Shaping a minibinder against 3-dehydroquinate dehydratase

The target is 3-dehydroquinate dehydratase, a shikimate pathway enzyme, from the Parcubacteria group.

Target sequence: MTTSTILVINGPNLNLLGARDPNQYGAKTLDEINQILQNEFNTLSPSGKIYFFQSNHEGAIIDFIQQERTASGLIINPGALTHYSYALADALRDFPGKKAEVHLSNILERETWRAVFVTRDACDQVFMGKREDSYREALAWILGQLKASI

The binding site centers on a target strand running from K49 to S55, which includes the aromatic residues Y51, F52 and F53. One flanking helix carries Q38 and N42, and another carries F64, Q67 and E68. The starting binder has 92 residues and meets this surface mainly through its second helix and second strand.

Starting binder sequence: SEEEQEELFNKLLEELISKLKEAIEKVIENGEKEATFEVNLGGLKDERLAELHAQLRKALEESPDFEGLSGMAGYFDEKRKLKVTLIPAAEQ

Predicted starting complex, target first:
Amino acid sequence: MTTSTILVINGPNLNLLGARDPNQYGAKTLDEINQILQNEFNTLSPSGKIYFFQSNHEGAIIDFIQQERTASGLIINPGALTHYSYALADALRDFPGKKAEVHLSNILERETWRAVFVTRDACDQVFMGKREDSYREALAWILGQLKASI
Amino acid sequence: SEEEQEELFNKLLEELISKLKEAIEKVIENGEKEATFEVNLGGLKDERLAELHAQLRKALEESPDFEGLSGMAGYFDEKRKLKVTLIPAAEQ
């Protein structure tokens, strides 16, 4: 395994980050976030490969994780699935590589009734509350983990 | 129908592989900093999207030029398009 492969997965509704008026959402689009990650990945892991996937469908995300199980690691923003998808949590536990969960906001601070996270314990690390920088931190972390394993 | 889905899948995969080969030429032979292409998924069921992505990734990895590429940004947008971007490997 001389080439690191990273998956970047975005769950339901995250495609809309770039689909509407930026004044209403304020944040970067999903395309812009992915481009930032791709450019940073190219610098940080020049011989590696990075793949992006987004779906609103729980089963498609699970299928993607299963089909790409030889990847070195994954970064996932599961959207609301983090609160209730035990199926996604099981798929993440069965994925053998490194796993980082991300959220655009700090959901632990904002809504106590959303404090249940079924996917969090299936991942190795969680990054939240910094919008697109949460993804960038996850990328740096996961590549550091893979480099330490050499 | 399942037959219609399989025909659509195969047609989309054929188109994607053809565009992938063109994009590889742009990056590797023509020295472009990136190459992007997309296809419209039409009525392909969402259950087939992970498989479609995996088959395209496999085609990329089987390319003789794979080691000259940094990665493939492939994602599905809300208008039912698969967008793919190739980037050359960074110089060492």

All structures and binding outcomes described here are predicted by computation, and none has been measured. Each mutant is built on and compared with the baseline, the best design so far. Substitutions always refer to the binder.

F66E is a better predicted binder than the starting design and becomes the baseline. In a binder loop, F66 rests against target K49 and hydrogen bonds to it through the backbone. Glutamate forms a salt bridge instead, which suggests that this lysine is better served by an opposite charge than by a ring. Binder L60 also comes against K49, although binder M72 and A73 lose contacts with the target strand.

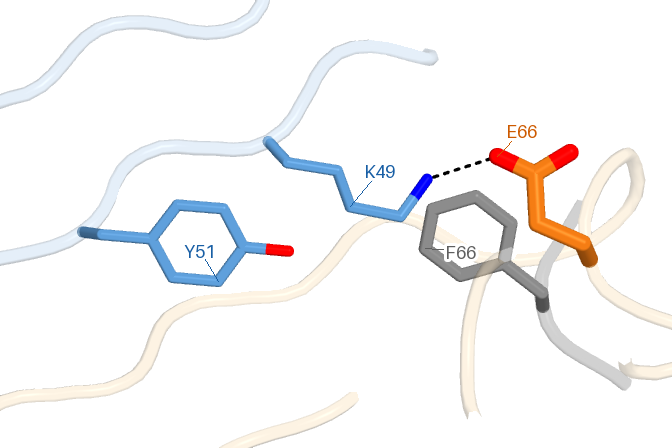
F66E beside target K49 and Y51, with the old side chain in gray, the new one in orange and target residues in blue. Dashes in these pictures mark polar contacts in a single prediction; a bond that most other predictions lack is treated as absent in the text.

L69M leaves predicted binding about the same, so the baseline stands. Either residue, in the binder's second strand, hydrogen bonds to target K49 through its backbone. A contact made by the main chain is probably indifferent to an exchange of similar side chains.

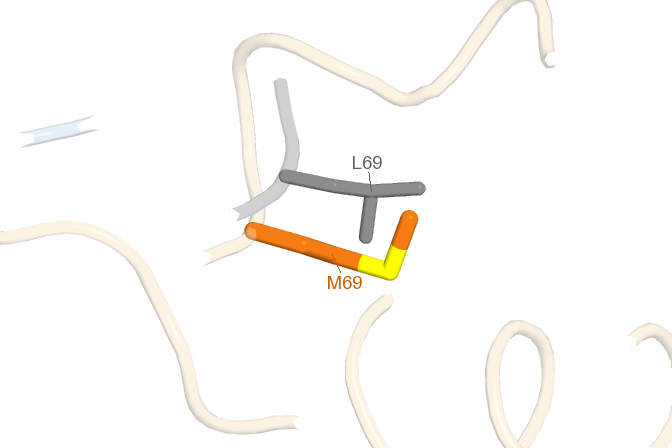
L69M, with no target residue near enough to be drawn.

The double mutant E51S/F76N is a better predicted binder, and both substitutions are kept. Binder helix position 51 makes no lasting target contact before or after. On the second strand, F76 lies against target L30 and N34, whereas asparagine only grazes target Q54. Shedding a ring's packing is not an obvious advantage, and neither substitution can be credited alone.

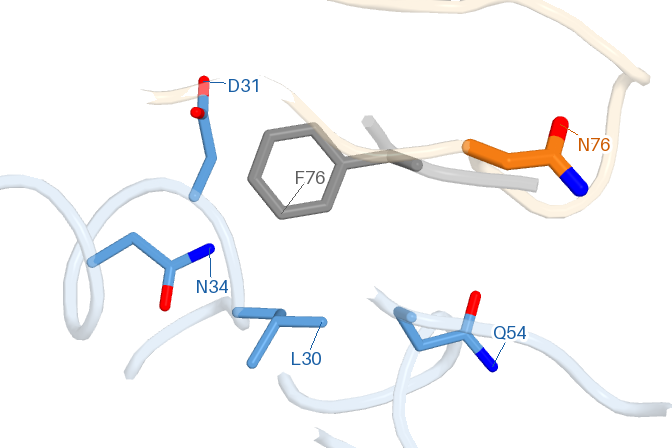
F76N with target L30, D31, N34 and Q54.

E34D/E61H is a far poorer predicted binder and is discarded. In the baseline, binder loop residue E34 hydrogen bonds to target Q35, and binder helix residue E61 to target Y51. A shorter acid or an imidazole ring might fail to preserve those bonds, but the mutant cannot be placed reliably on the target, so the cause is unresolved.

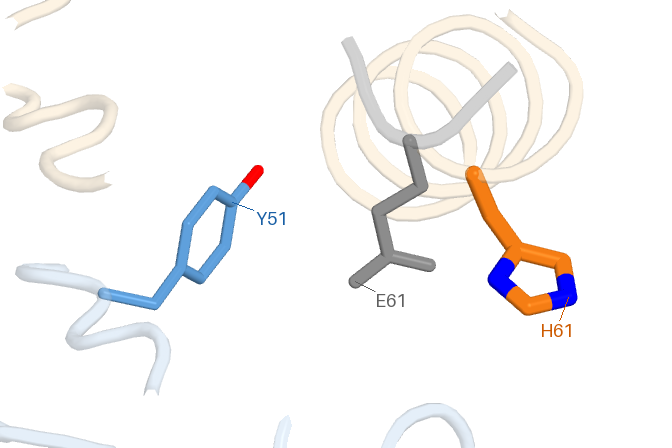
E61H next to target Y51.

Combining substitutions in the second helix as E47R/E61W also gives a far poorer predicted binder, again with no dependable model of the complex. Binder E47 had only brushed target D63, while E61 had its bond to target Y51. This mutant and the previous one both remove E61, hinting that it matters, though neither isolates it.

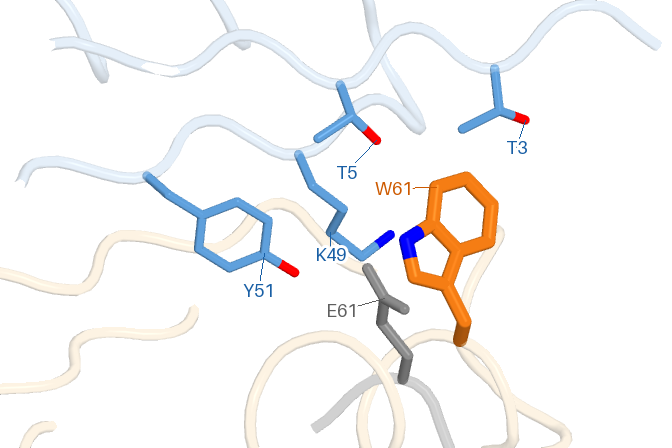
E61W among target T3, T5, K49 and Y51.

With R57K, the design becomes a far poorer predicted binder. R57, on the binder's second helix, packs against target Y51 and E68 and forms a salt bridge with E68. Lysine keeps these same contacts, so they do not explain the drop. Arginine's flat guanidinium group may offer packing and hydrogen bond geometry that an amine cannot match.

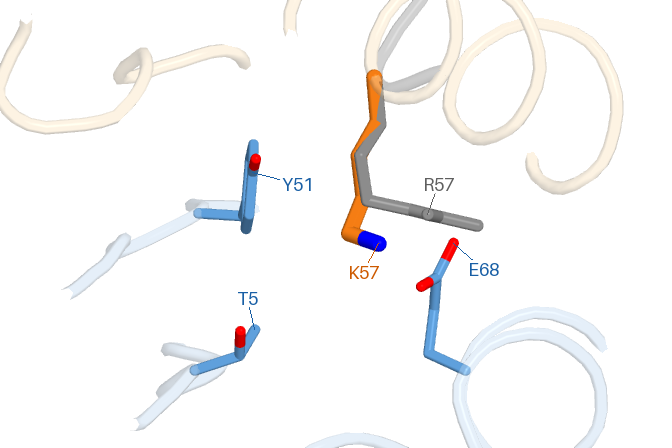
R57K with target T5, Y51 and E68.

R57M is likewise a far poorer predicted binder, and arginine stays. Methionine is long and flexible but has no charge to pair with target E68. That loss is a plausible cause, although the mutant's position on the target is too uncertain to inspect, and the lysine result indicates that charge alone is insufficient.

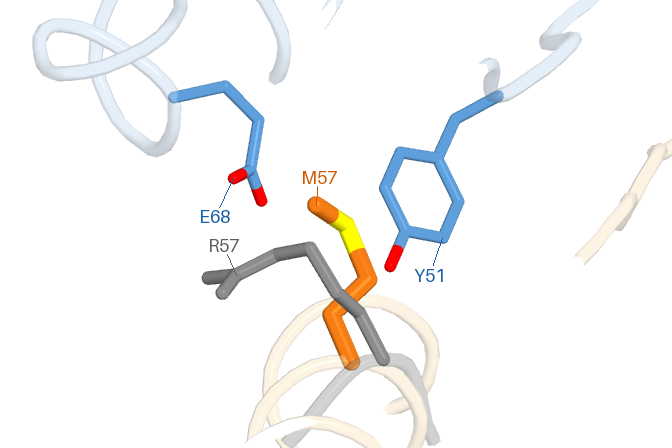
R57M beside target Y51 and E68.

S70N/A73I, in the second strand, yields a better predicted binder and the new baseline. Where serine simply touches target N42, asparagine also hydrogen bonds to it and to the backbone of target S45 and G48. At binder position 73, alanine's contact with target F52 gives way to isoleucine packing against target Y51, with main-chain hydrogen bonds to target I50 and F52. An amide suits exposed backbone groups, and a beta-branched residue favors strand geometry, so either substitution could contribute.

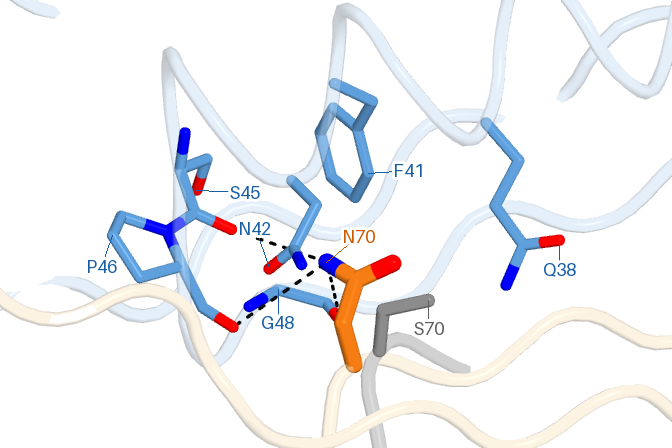
S70N with target Q38, N42, S45 and G48.

M72F is a far poorer predicted binder, so methionine is retained. From the binder's second strand, M72 nestles against target Q38, I50 and F52. Phenylalanine keeps Q38 and F52 but loses I50, and binder H53 loses its contacts with target E68. A flexible chain seems to fit this junction of target helix and strand better than a rigid ring.

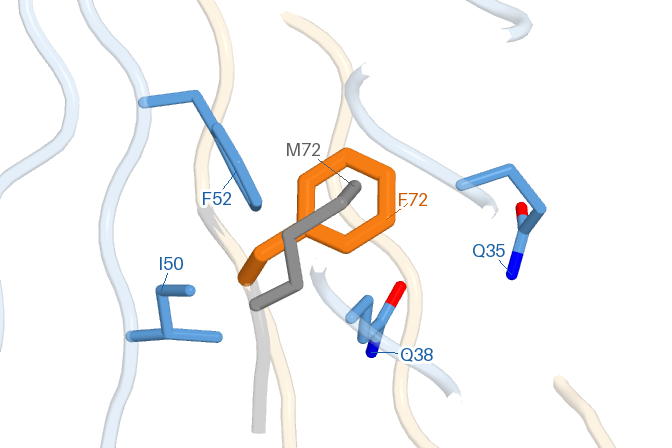
M72F among target Q35, Q38, I50 and F52.

R57I/A89G makes a far poorer predicted binder and is set aside. Isoleucine packs against target Y51, F64 and E68 but cannot form the salt bridge. In a binder loop, glycine keeps only a trace of the contact A89 made with target P46. The earlier results at position 57 make losing arginine the likelier cause, without clearing A89G.

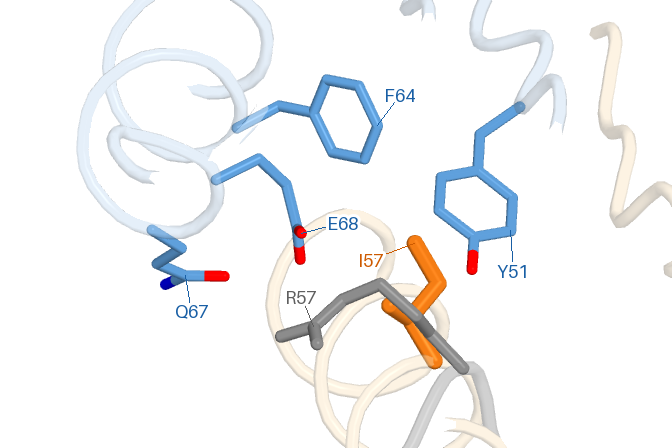
R57I with target Y51, F64, Q67 and E68.

The mutant N70G is a far poorer predicted binder. Without its side chain, binder position 70 loses the hydrogen bonds to target N42, S45 and G48 and merely skims target P46, G48 and K49. This single substitution supports a role for the asparagine, which is kept, though glycine's flexibility may add to the cost.

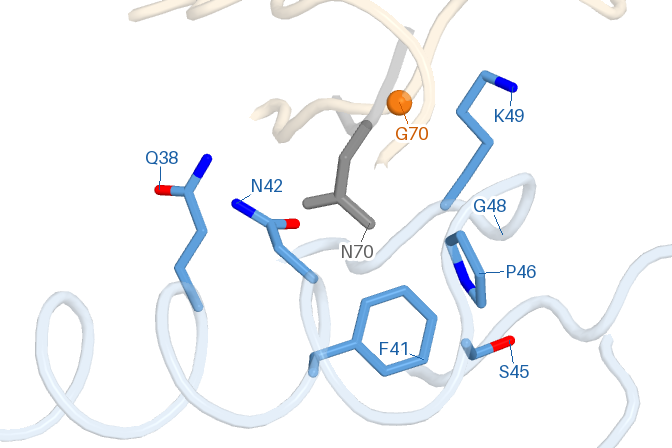
N70G near target N42, S45, P46, G48 and K49.

E66F, which restores the starting residue, is a far poorer predicted binder. The ring still leans on target K49, but the salt bridge and backbone hydrogen bond disappear. The exchange now favors glutamate in both directions and in different backgrounds, strengthening the case for charge pairing. E66 remains.

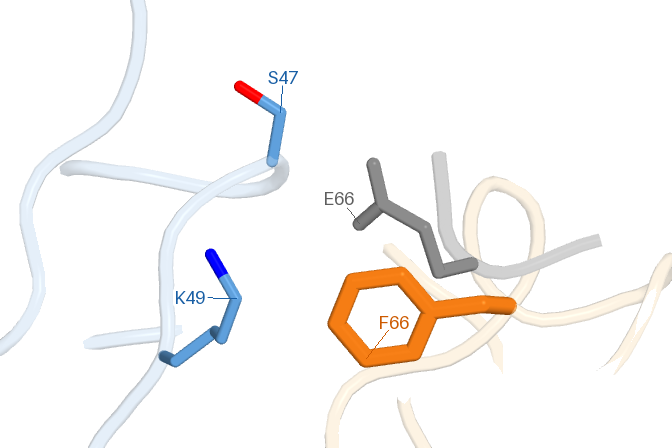
E66F beside target S47 and K49.

E66D/M72H also proves a far poorer predicted binder and is dropped. Aspartate preserves the salt bridge and backbone bond to target K49. Histidine still packs against target Q38, I50 and F52 and even adds a hydrogen bond to Q38. These contacts do not account for the result. A shorter acid, a polar ring in a partly hydrophobic site, or both may be responsible.

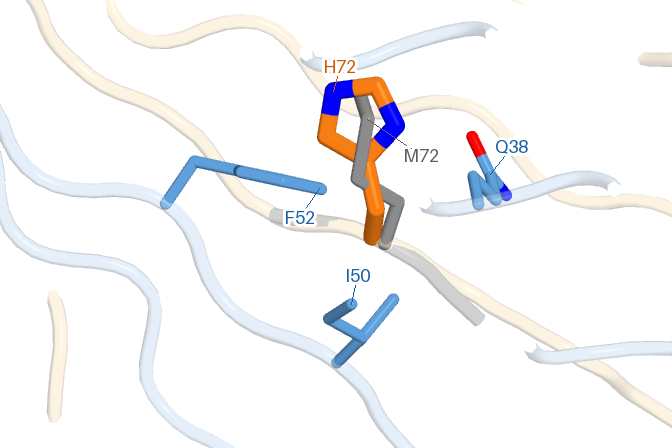
M72H with target Q38, I50 and F52.

G74A produces a better predicted binder and is adopted as the baseline. Glycine in the binder's second strand scarcely reaches target F52, whereas alanine packs against it. Binder N70 and I87 also gain contacts with target Q38. The added methyl group probably fills a small gap and may steady the strand.

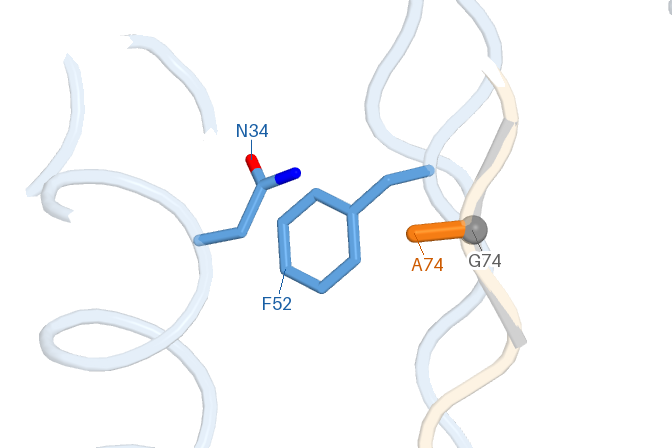
G74A next to target N34 and F52.

E47S/M72F is a far poorer predicted binder, leaving the baseline unchanged. Binder helix position 47 goes from no stable contact to a glancing one with target D63. Binder M72 now touches target N34, Q38, I50 and F52, and phenylalanine retains only Q38 and I50. Binder N70 and T85 also lose their hydrogen bonds to Q38. Given the earlier result for M72F alone, the ring is the probable cause.

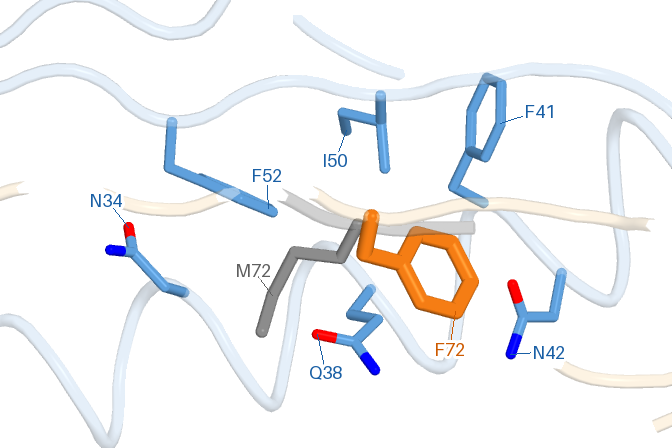
M72F among target N34, Q38, I50 and F52.

The best design overall is E51S/F66E/S70N/A73I/G74A/F76N. It is a far better predicted binder than the starting design, and its interface is modelled with confidence.

Final binder sequence: SEEEQEELFNKLLEELISKLKEAIEKVIENGEKEATFEVNLGGLKDERLASLHAQLRKALEESPDEEGLNGMIAYNDEKRKLKVTLIPAAEQ

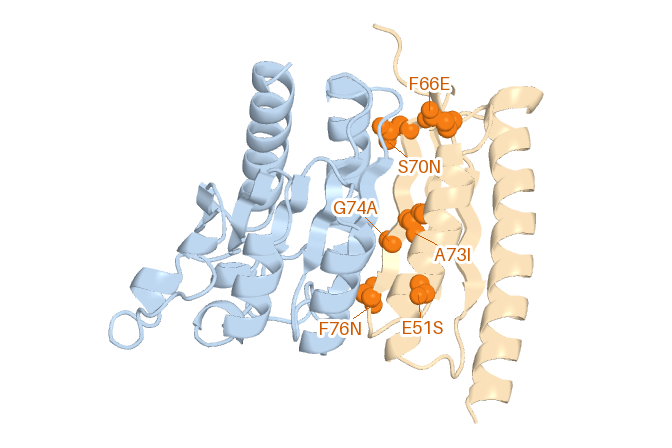
The whole final complex, with the target in pale blue, the binder in pale orange and side chains that differ from the start as orange spheres.

For this target, the predictions favor a binder strand that pairs with the target's backbone from G48 to Q54, here through binder G71, I73 and Y75 and the adjoining loop residue D77. Along that binder strand, they favor asparagine at 70 to hydrogen bond with the target's helix and loop, flexible methionine at 72, and alanine at 74 against target F52. Isoleucine at 73, serine at 51 and asparagine at 76 are compatible, though none was tested alone.

Beside the strand, the predictions favor binder arginine 57 against target Y51 and E68, binder glutamate 66 opposite target K49 and, less certainly, binder glutamate 61 near target Y51. They argue against replacing that arginine, even with lysine, against phenylalanine at binder position 66 or 72, and against glycine at 70 or 74.